The starting design is a 68-residue minibinder directed against a VapC family toxin from a type II toxin-antitoxin system of Chitinophaga.

Target sequence: MKRYLLDTGILVHYARQSDLYKEIEAQEKLTAADCIPMISVVTYGEILSFAQQKNWVTKRKQEIQKLINRIIIIDINSSDSNLLDAYSTIDAYSKGKLPGHPLGKSSITMGKNDIWIAATALVAKAKLLTVDNDFDHLNEKYIKVIKFQQK

Starting binder sequence: YKYSMDLDLTPAQKRRAEALARRLAREMGVDDVKVEILGSTDDRVYVGLYSNDLDLLMSFNFSRFASQ

Predicted starting complex, target first:
């Protein structure tokens, strides 16, 4: 059973059914019955904001809603100590300030939502699908990152 | 606001929600979990996944309907 956490860029490509969407679906088969697609609630907020900023027409909004209806949304809860520990660990590691775990390069200040997304992928034991380079330093260290090139 | 304690899920909808939650737990390698339906809206079911010691393992939501 394949568990995937999707970032906002992946969702946008799926909503548009772009050429990159076709590549992702051919490779990972996110719509297959043996796949469990997931997003963080912060990603849901980002897609809603993006739709407002781009003034999406009703058809595009309907396509993203159809996609969301197939997806598990992982909530953020203050009693979820594993998620909070993952957040703090990933942020401290990225900044080169996690004791005993050197980053081995210049400090990285991640976007706040990216920290939540990475922490969610870690706790859910899900592969993170992204079009961004922002998670590269976490790959094979805390999470498994599957990156697609956005052209 | 749409969120409420759910007294209007059908038994089939409740069974589906519990089955999906237990499937997710199994795929994460966690056995012996408590699944609790926290509430619903007109289109989503909210679920908490807990250890036997009642530690929250994950909180999530998904469509209350069975379609894909």
């Amino acid at each position: 059973m394949k568990r995937y956490l999707l970032d906002t860029g992946i969702l946008v490509h799926y909503a548009r059914q772009s050429d990159l969407y076709k590549e992702i679906e051919a490779q990972e088969k996110l719509t297959a019955a043996d796949c469990i697609p997931m997003i963080s609630v912060v990603t849901y907020g980002e897609i809603l904001s993006f739709a407002q900023q781009k003034n999406w027409v009703t058809k595009r909004k309907q396509e993203i809603q159809k996609l969301i209806n197939r997806i598990i949304i992982i909530d953020i809860n203050s009693s979820d100590s594993n998620l909070l520990d993952a957040y703090s660990t990933i942020d401290a590691y990225s900044k080169g300030k996690l004791p005993g775990h050197p980053l081995g390069k210049s400090s990285i200040t991640m976007g706040k939502n990216d920290i939540w997304i990475a922490a969610t992928a870690l706790v859910a034991k899900a592969k993170l699908l992204t079009v961004d380079n922002d998670f590269d330093h976490l790959n094979e260290k805390y999470i498994k990152v599957i990156k697609f090139q956005q052209k | 606001y749409k969120y409420s304690m759910d007294l209007d899920l059908t038994p089939a909808q409740k069974r589906r929600a519990e089955a999906l939650a237990r499937r997710l737990a199994r795929e994460m390698g966690v056995d012996d979990v408590k699944v609790e339906i926290l509430g619903s809206t007109d289109d989503r079911v909210y679920v908490g996944l807990y250890s036997n010691d009642l530690d929250l393992l994950m909180s999530f939501n998904f469509s209350r309907f069975a379609s894909q």

All complexes described here are computed models, and the binding outcomes are predictions drawn from them, not measurements.

The binder's third strand runs along a strand of the target, with binder S59 and N61 hydrogen-bonding backbone to backbone with target D75 and I73. Binder M58, F60 and F62 cover a hydrophobic patch formed by target I72, I74, V123 and A124. The binder's first helix lies against target M1, R3 and I36 and also reaches A124 and K125. Each mutant is compared with the baseline, the best design up to that point.

## Mutant 1: F60M

Binder F60, in the third strand, rests on target I72 and I74. With F60M in place, the binder is predicted to underperform the baseline by a wide margin. The model finds no reliable placement for the mutant, so no new contacts can be described. Methionine is hydrophobic too, but its flexible, unbranched chain may fit these isoleucines less firmly than the ring does. The starting design remains the baseline.

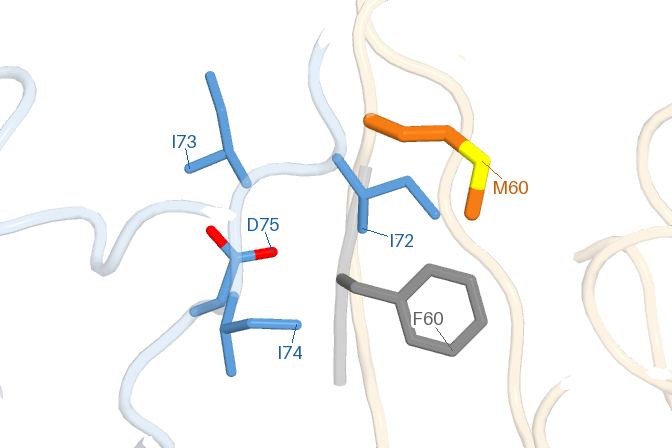
F60M laid onto the baseline's pose near target I72 to D75, with the old side chain in gray, the new one in orange and target residues in blue. Each close-up shows one of several predicted models, with close polar atoms joined by dashes; only those that persist from model to model count as bonds in the text.

## Mutant 2: R23M

Binder R23, in the first helix, touches target M1 and hydrogen-bonds to the backbone of target A33. The prediction for R23M is favorable. M23 gives up both contacts and settles against target I36. A long, uncharged side chain probably suits this nonpolar surface better than arginine. R23M is carried forward in the new baseline.

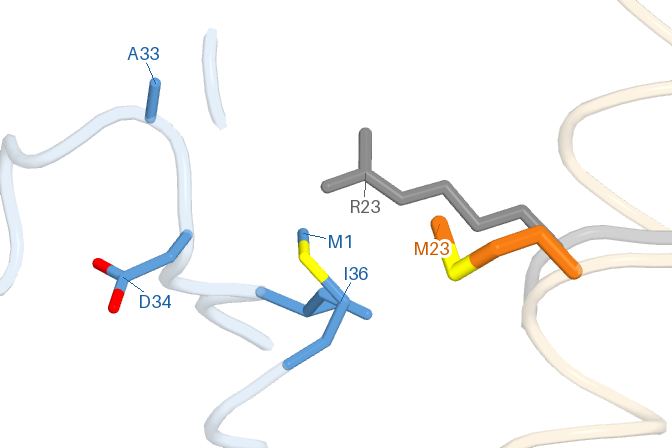
R23M with target M1, A33, D34 and I36.

## Mutant 3: M58E

Binder M58, in the third strand, lies against target I74, V123 and A124. For M58E, the model indicates severely impaired binding and yields no dependable pose. Glutamate would put a charge among nonpolar side chains, where shedding its water is likely to be costly. The mutation is dropped.

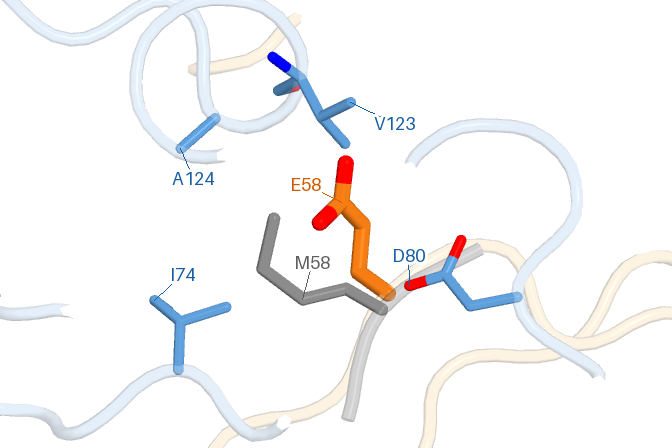
M58E laid onto the baseline's pose, with target I74, D80, V123 and A124.

## Mutant 4: L56Q

Binder L56 sits in a loop and contacts target N77, S79 and D80. Should the binder carry L56Q, its affinity is expected to fall sharply. Q56 hydrogen-bonds to S79 and D80 but leaves N77. Elsewhere, binder L24 meets target M38, and binder M28 loses its backbone hydrogen bond to target K125. Although the target is polar here, exposed hydrogen bonds compete with water and may be worth less than leucine's fit. L56 stays.

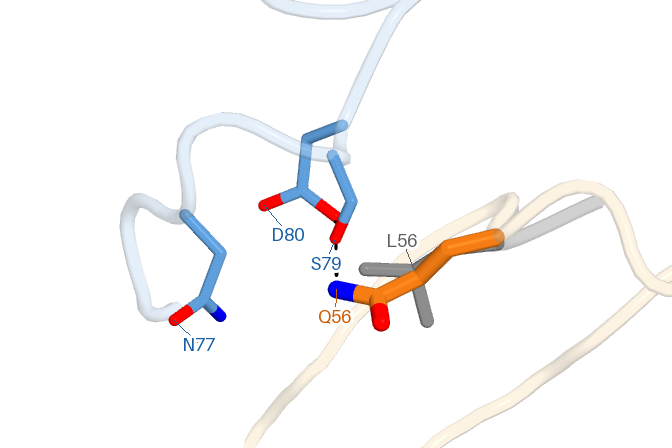
L56Q with target N77, S79 and D80.

## Mutant 5: E27D

Binder E27, in the first helix, touches target M1 and R3, and forms both a salt bridge and a backbone hydrogen bond with R3. Against the baseline, E27D is computed to be worse. D27 still contacts R3 and keeps the salt bridge, but loses M1 and the backbone bond. The bond from binder M28 to target K125 also disappears. Aspartate is shorter and a poorer helix former, which may unsettle this part of the helix. The baseline is unchanged.

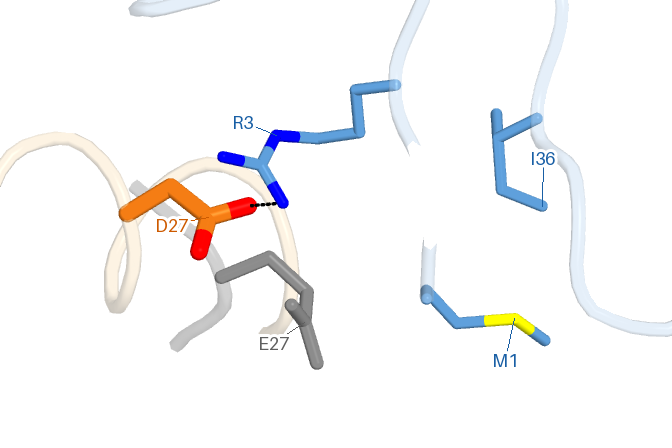
E27D with target M1, R3 and I36.

## Mutant 6: E27A

E27A removes most of the same glutamate, which touches target M1 and pairs with target R3. With this mutation, the binder is predicted to outperform the baseline. A27 keeps only a packing contact with R3, and binder M28 loses its contacts with target A124 and K125. These losses do not explain the gain. The salt bridge appears dispensable, and alanine's small size and preference for helices may help. The baseline becomes R23M+E27A.

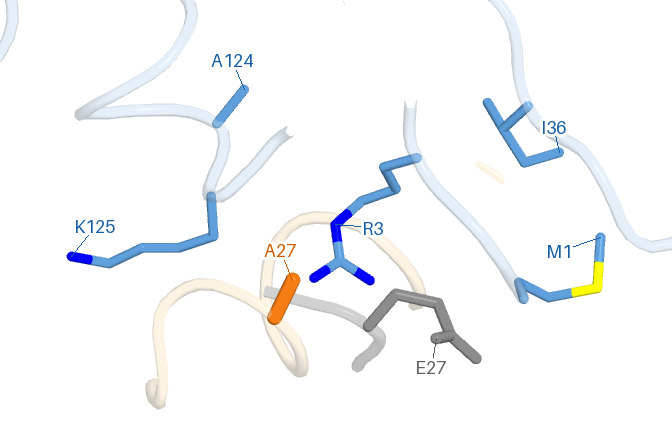
E27A with target M1, R3, I36, A124 and K125.

## Mutant 7: R44Y

Binder R44, in the second strand, hydrogen-bonds to the backbone of target I68 and I71 and leans on target I73. R44Y is modelled as strongly unfavorable. The new tyrosine keeps the I73 contact and trades the backbone bonds for a hydrogen bond to the target's own Y44. Its large, rigid ring may be hard to accommodate, although the contacts do not establish a cause. R44 is retained.

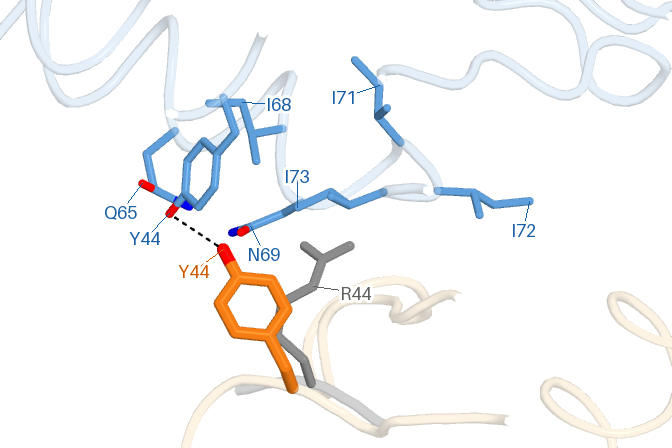
Binder R44Y with target Y44, Q65, I68, N69 and I71 to I73.

## Mutant 8: S59D

Binder S59 pairs with target D75 through the backbones of the two chains. The model indicates essentially unaltered binding for S59D. D59 preserves the pairing, touches D75 and adds a hydrogen bond to target N77, but also brings its negative charge close to that of D75. The new contacts and the repulsion may roughly cancel. The baseline keeps S59.

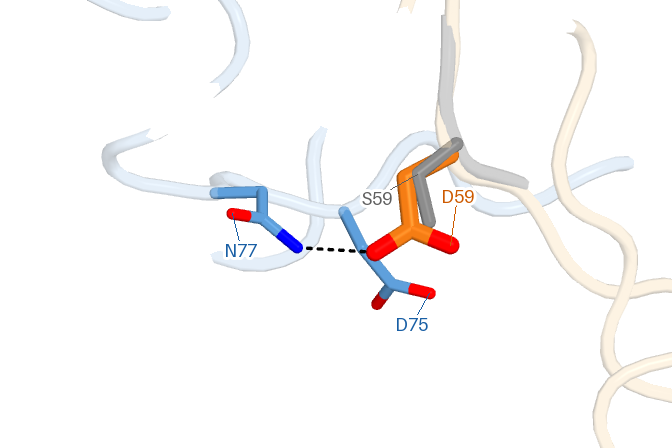
S59D with target D75 and N77.

## Mutant 9: N61M

Binder N61 pairs with the backbone of target I73 and also hydrogen-bonds to target D75. If the binder carries N61M, its predicted affinity drops steeply. M61 keeps the strand pairing and rests on I73, but the D75 bond is gone. Binder R44 also loses its contacts with target I68, I71 and I73. The longer side chain probably crowds its surroundings while offering D75 no polar partner. The mutation is not kept.

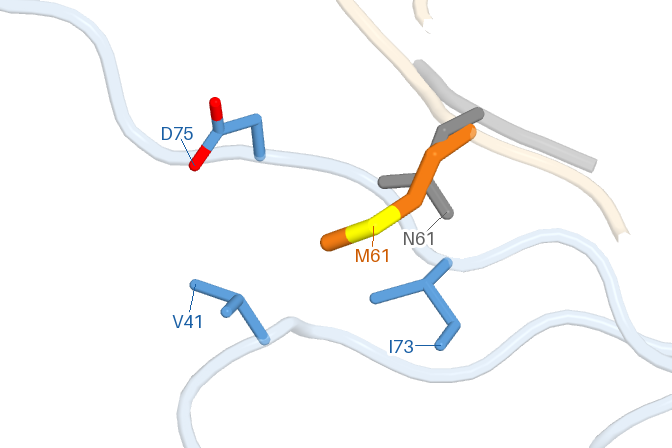
N61M with target V41, I73 and D75.

## Mutant 10: N61R

N61R replaces the same asparagine, which bonds to target I73 and D75. The computed result is worse than the baseline. R61 maintains the strand pairing, contacts I73 and forms a salt bridge with D75, while binder R44 loses its contact with I73. Keeping a partner for D75 may explain why the penalty is milder than with methionine, but neither long side chain seems to fit as well as asparagine. N61 stays.

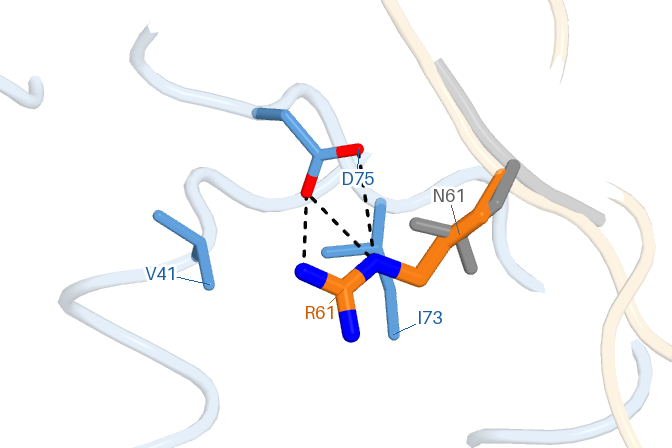
N61R with target V41, I73 and D75.

## Mutant 11: L24I

In the current baseline, binder L24 of the first helix only grazes target R3 and M38. With L24I in place, the binder is predicted to roughly match the baseline. I24 reaches target I72, binder A27 gains a backbone hydrogen bond to target R3, and binder M28 recovers target A124 and K125. Meanwhile, binder L20 leaves target I72 and binder S63 leaves target N69. The swap seems to redistribute contacts without net benefit, and it is not carried forward.

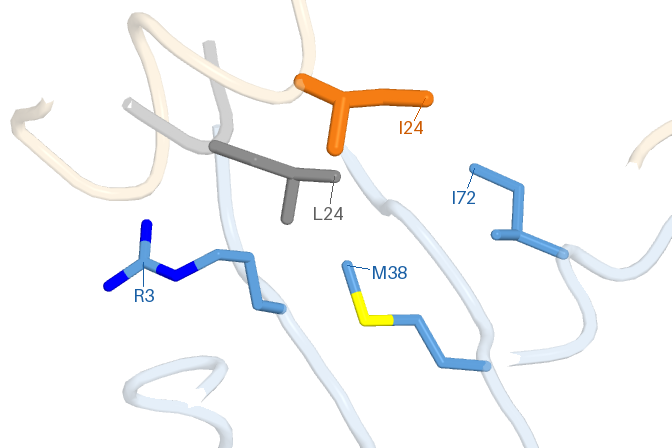
L24I with target R3, M38 and I72.

## Mutant 12: F60I

Binder F60 still covers target I72 and I74. The prediction for F60I is favorable. I60 contacts the same isoleucines, and the first helix makes new contacts: binder L24 with target I36, binder M28 with target A124, and binder A27 with target R3 through a backbone hydrogen bond. Isoleucine is compact, β-branched and well suited to strands, so it may let the helix settle closer while giving firmer packing than methionine. The baseline becomes R23M+E27A+F60I.

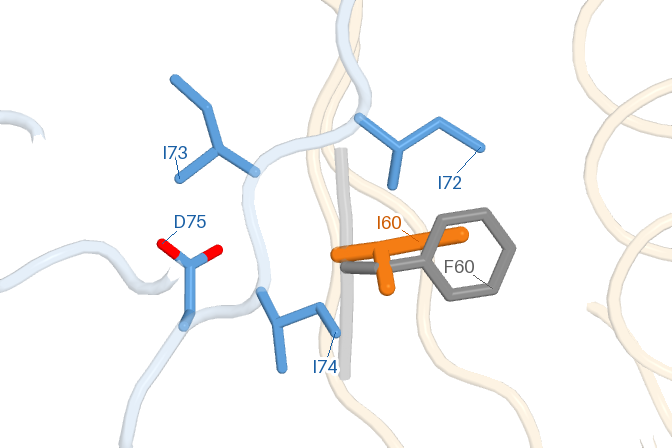
F60I with target I72, I73, I74 and D75.

## Mutant 13: M23V

Binder M23 now spans target M1 and I36. For M23V, the model indicates greatly impaired binding. V23 touches M1 but no longer I36. Binder A27 loses its backbone bond to target R3, while binder L24 picks up target I72. Valine is short and less at home in a helix, which suggests that this position needs reach as well as nonpolar character. M23 is retained.

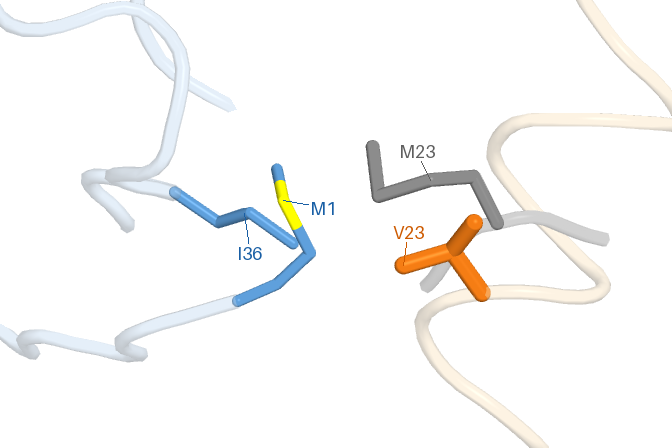
M23V with target M1 and I36.

## Mutant 14: A27L

In this baseline, binder A27 touches target M1 and R3 and makes a backbone hydrogen bond with R3. Should the binder carry A27L, its affinity is expected to fall. L27 keeps all of these contacts, but binder L24 loses target I36 and binder S63 loses target N69. The added bulk may shift the binder slightly, consistent with alanine faring best among the residues tried here. A27 stays.

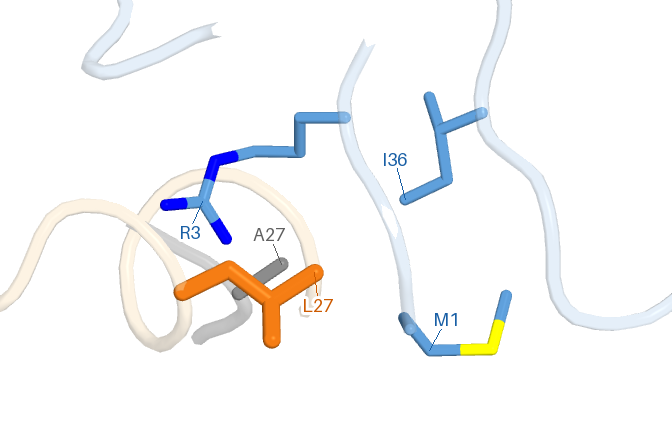
A27L with target M1, R3 and I36.

## Mutant 15: R44H

Binder R44 continues to bond to the backbone of target I68 and I71 and to touch target I73. R44H is computed to be about equivalent to the baseline. H44 lacks the backbone bonds and only brushes target N69 and I73, while binder L24 gains target I72. Arginine's bonds therefore appear nonessential, and the penalty for tyrosine more likely reflects its size or shape. The baseline keeps R44.

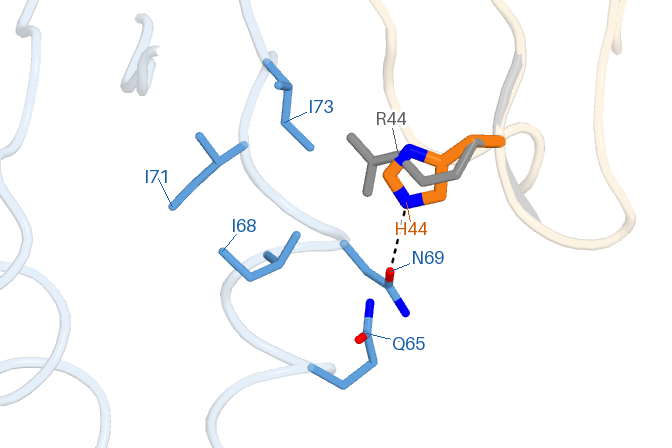
R44H with target Q65, I68, N69, I71 and I73.

## Mutant 16: S67W

Binder S67, in a loop near the C-terminus, makes only glancing contact with target R70. With S67W in place, the binder is predicted to perform about as well as the baseline. W67 lies against R70 and hydrogen-bonds to the backbone of target N69. Contacts from a probably mobile tail at the rim of the interface may add little. The mutation is not adopted.

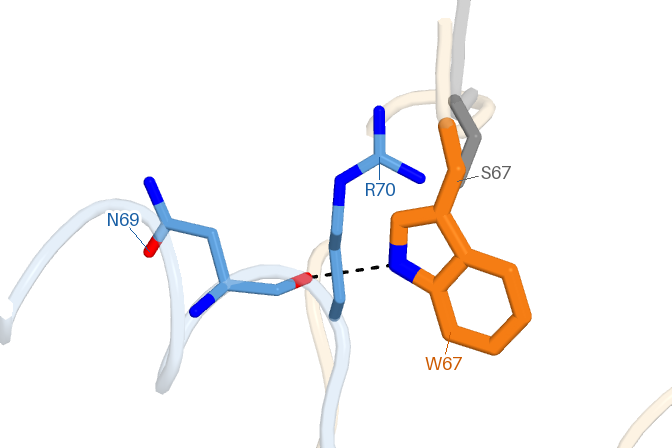
S67W with target N69 and R70.

## The final design and the target's preferences

The best design is R23M+E27A+F60I. It is predicted to bind far better than the starting design, and its interface is modelled with confidence.

Final binder sequence: YKYSMDLDLTPAQKRRAEALARMLARAMGVDDVKVEILGSTDDRVYVGLYSNDLDLLMSINFSRFASQ

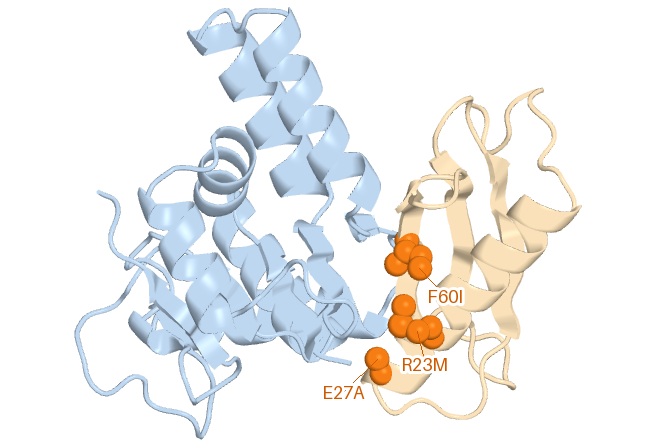
The whole final complex, with the target in pale blue, the binder in pale orange and the side chains that differ from the start as orange spheres.

The predictions favor a binder that pairs a strand with target I73 and D75 and covers the adjacent hydrophobic patch. On that strand, they favor methionine over glutamate at binder position 58, against target I74, V123 and A124. At position 60, against target I72 and I74, compact isoleucine does best and methionine does poorly. Position 61 prefers a short, polar asparagine that bonds to target D75, and leucine at position 56 is preferred to glutamine despite its polar surroundings.

In the binder's first helix, the predictions favor a long, nonpolar methionine at position 23, reaching target M1 and I36, and a small alanine at position 27, beside target R3. Binder positions 24, 59 and 67 tolerate the substitutions tried without predicted gain, and position 44 accepts arginine or histidine.

The changes to avoid are a charge at binder position 58, valine at 23, aspartate or leucine at 27, tyrosine at 44 and long side chains at 61. Across these mutants, the predictions reward well-fitted nonpolar side chains, while none of the added hydrogen bonds or salt bridges from a new side chain brings an improvement.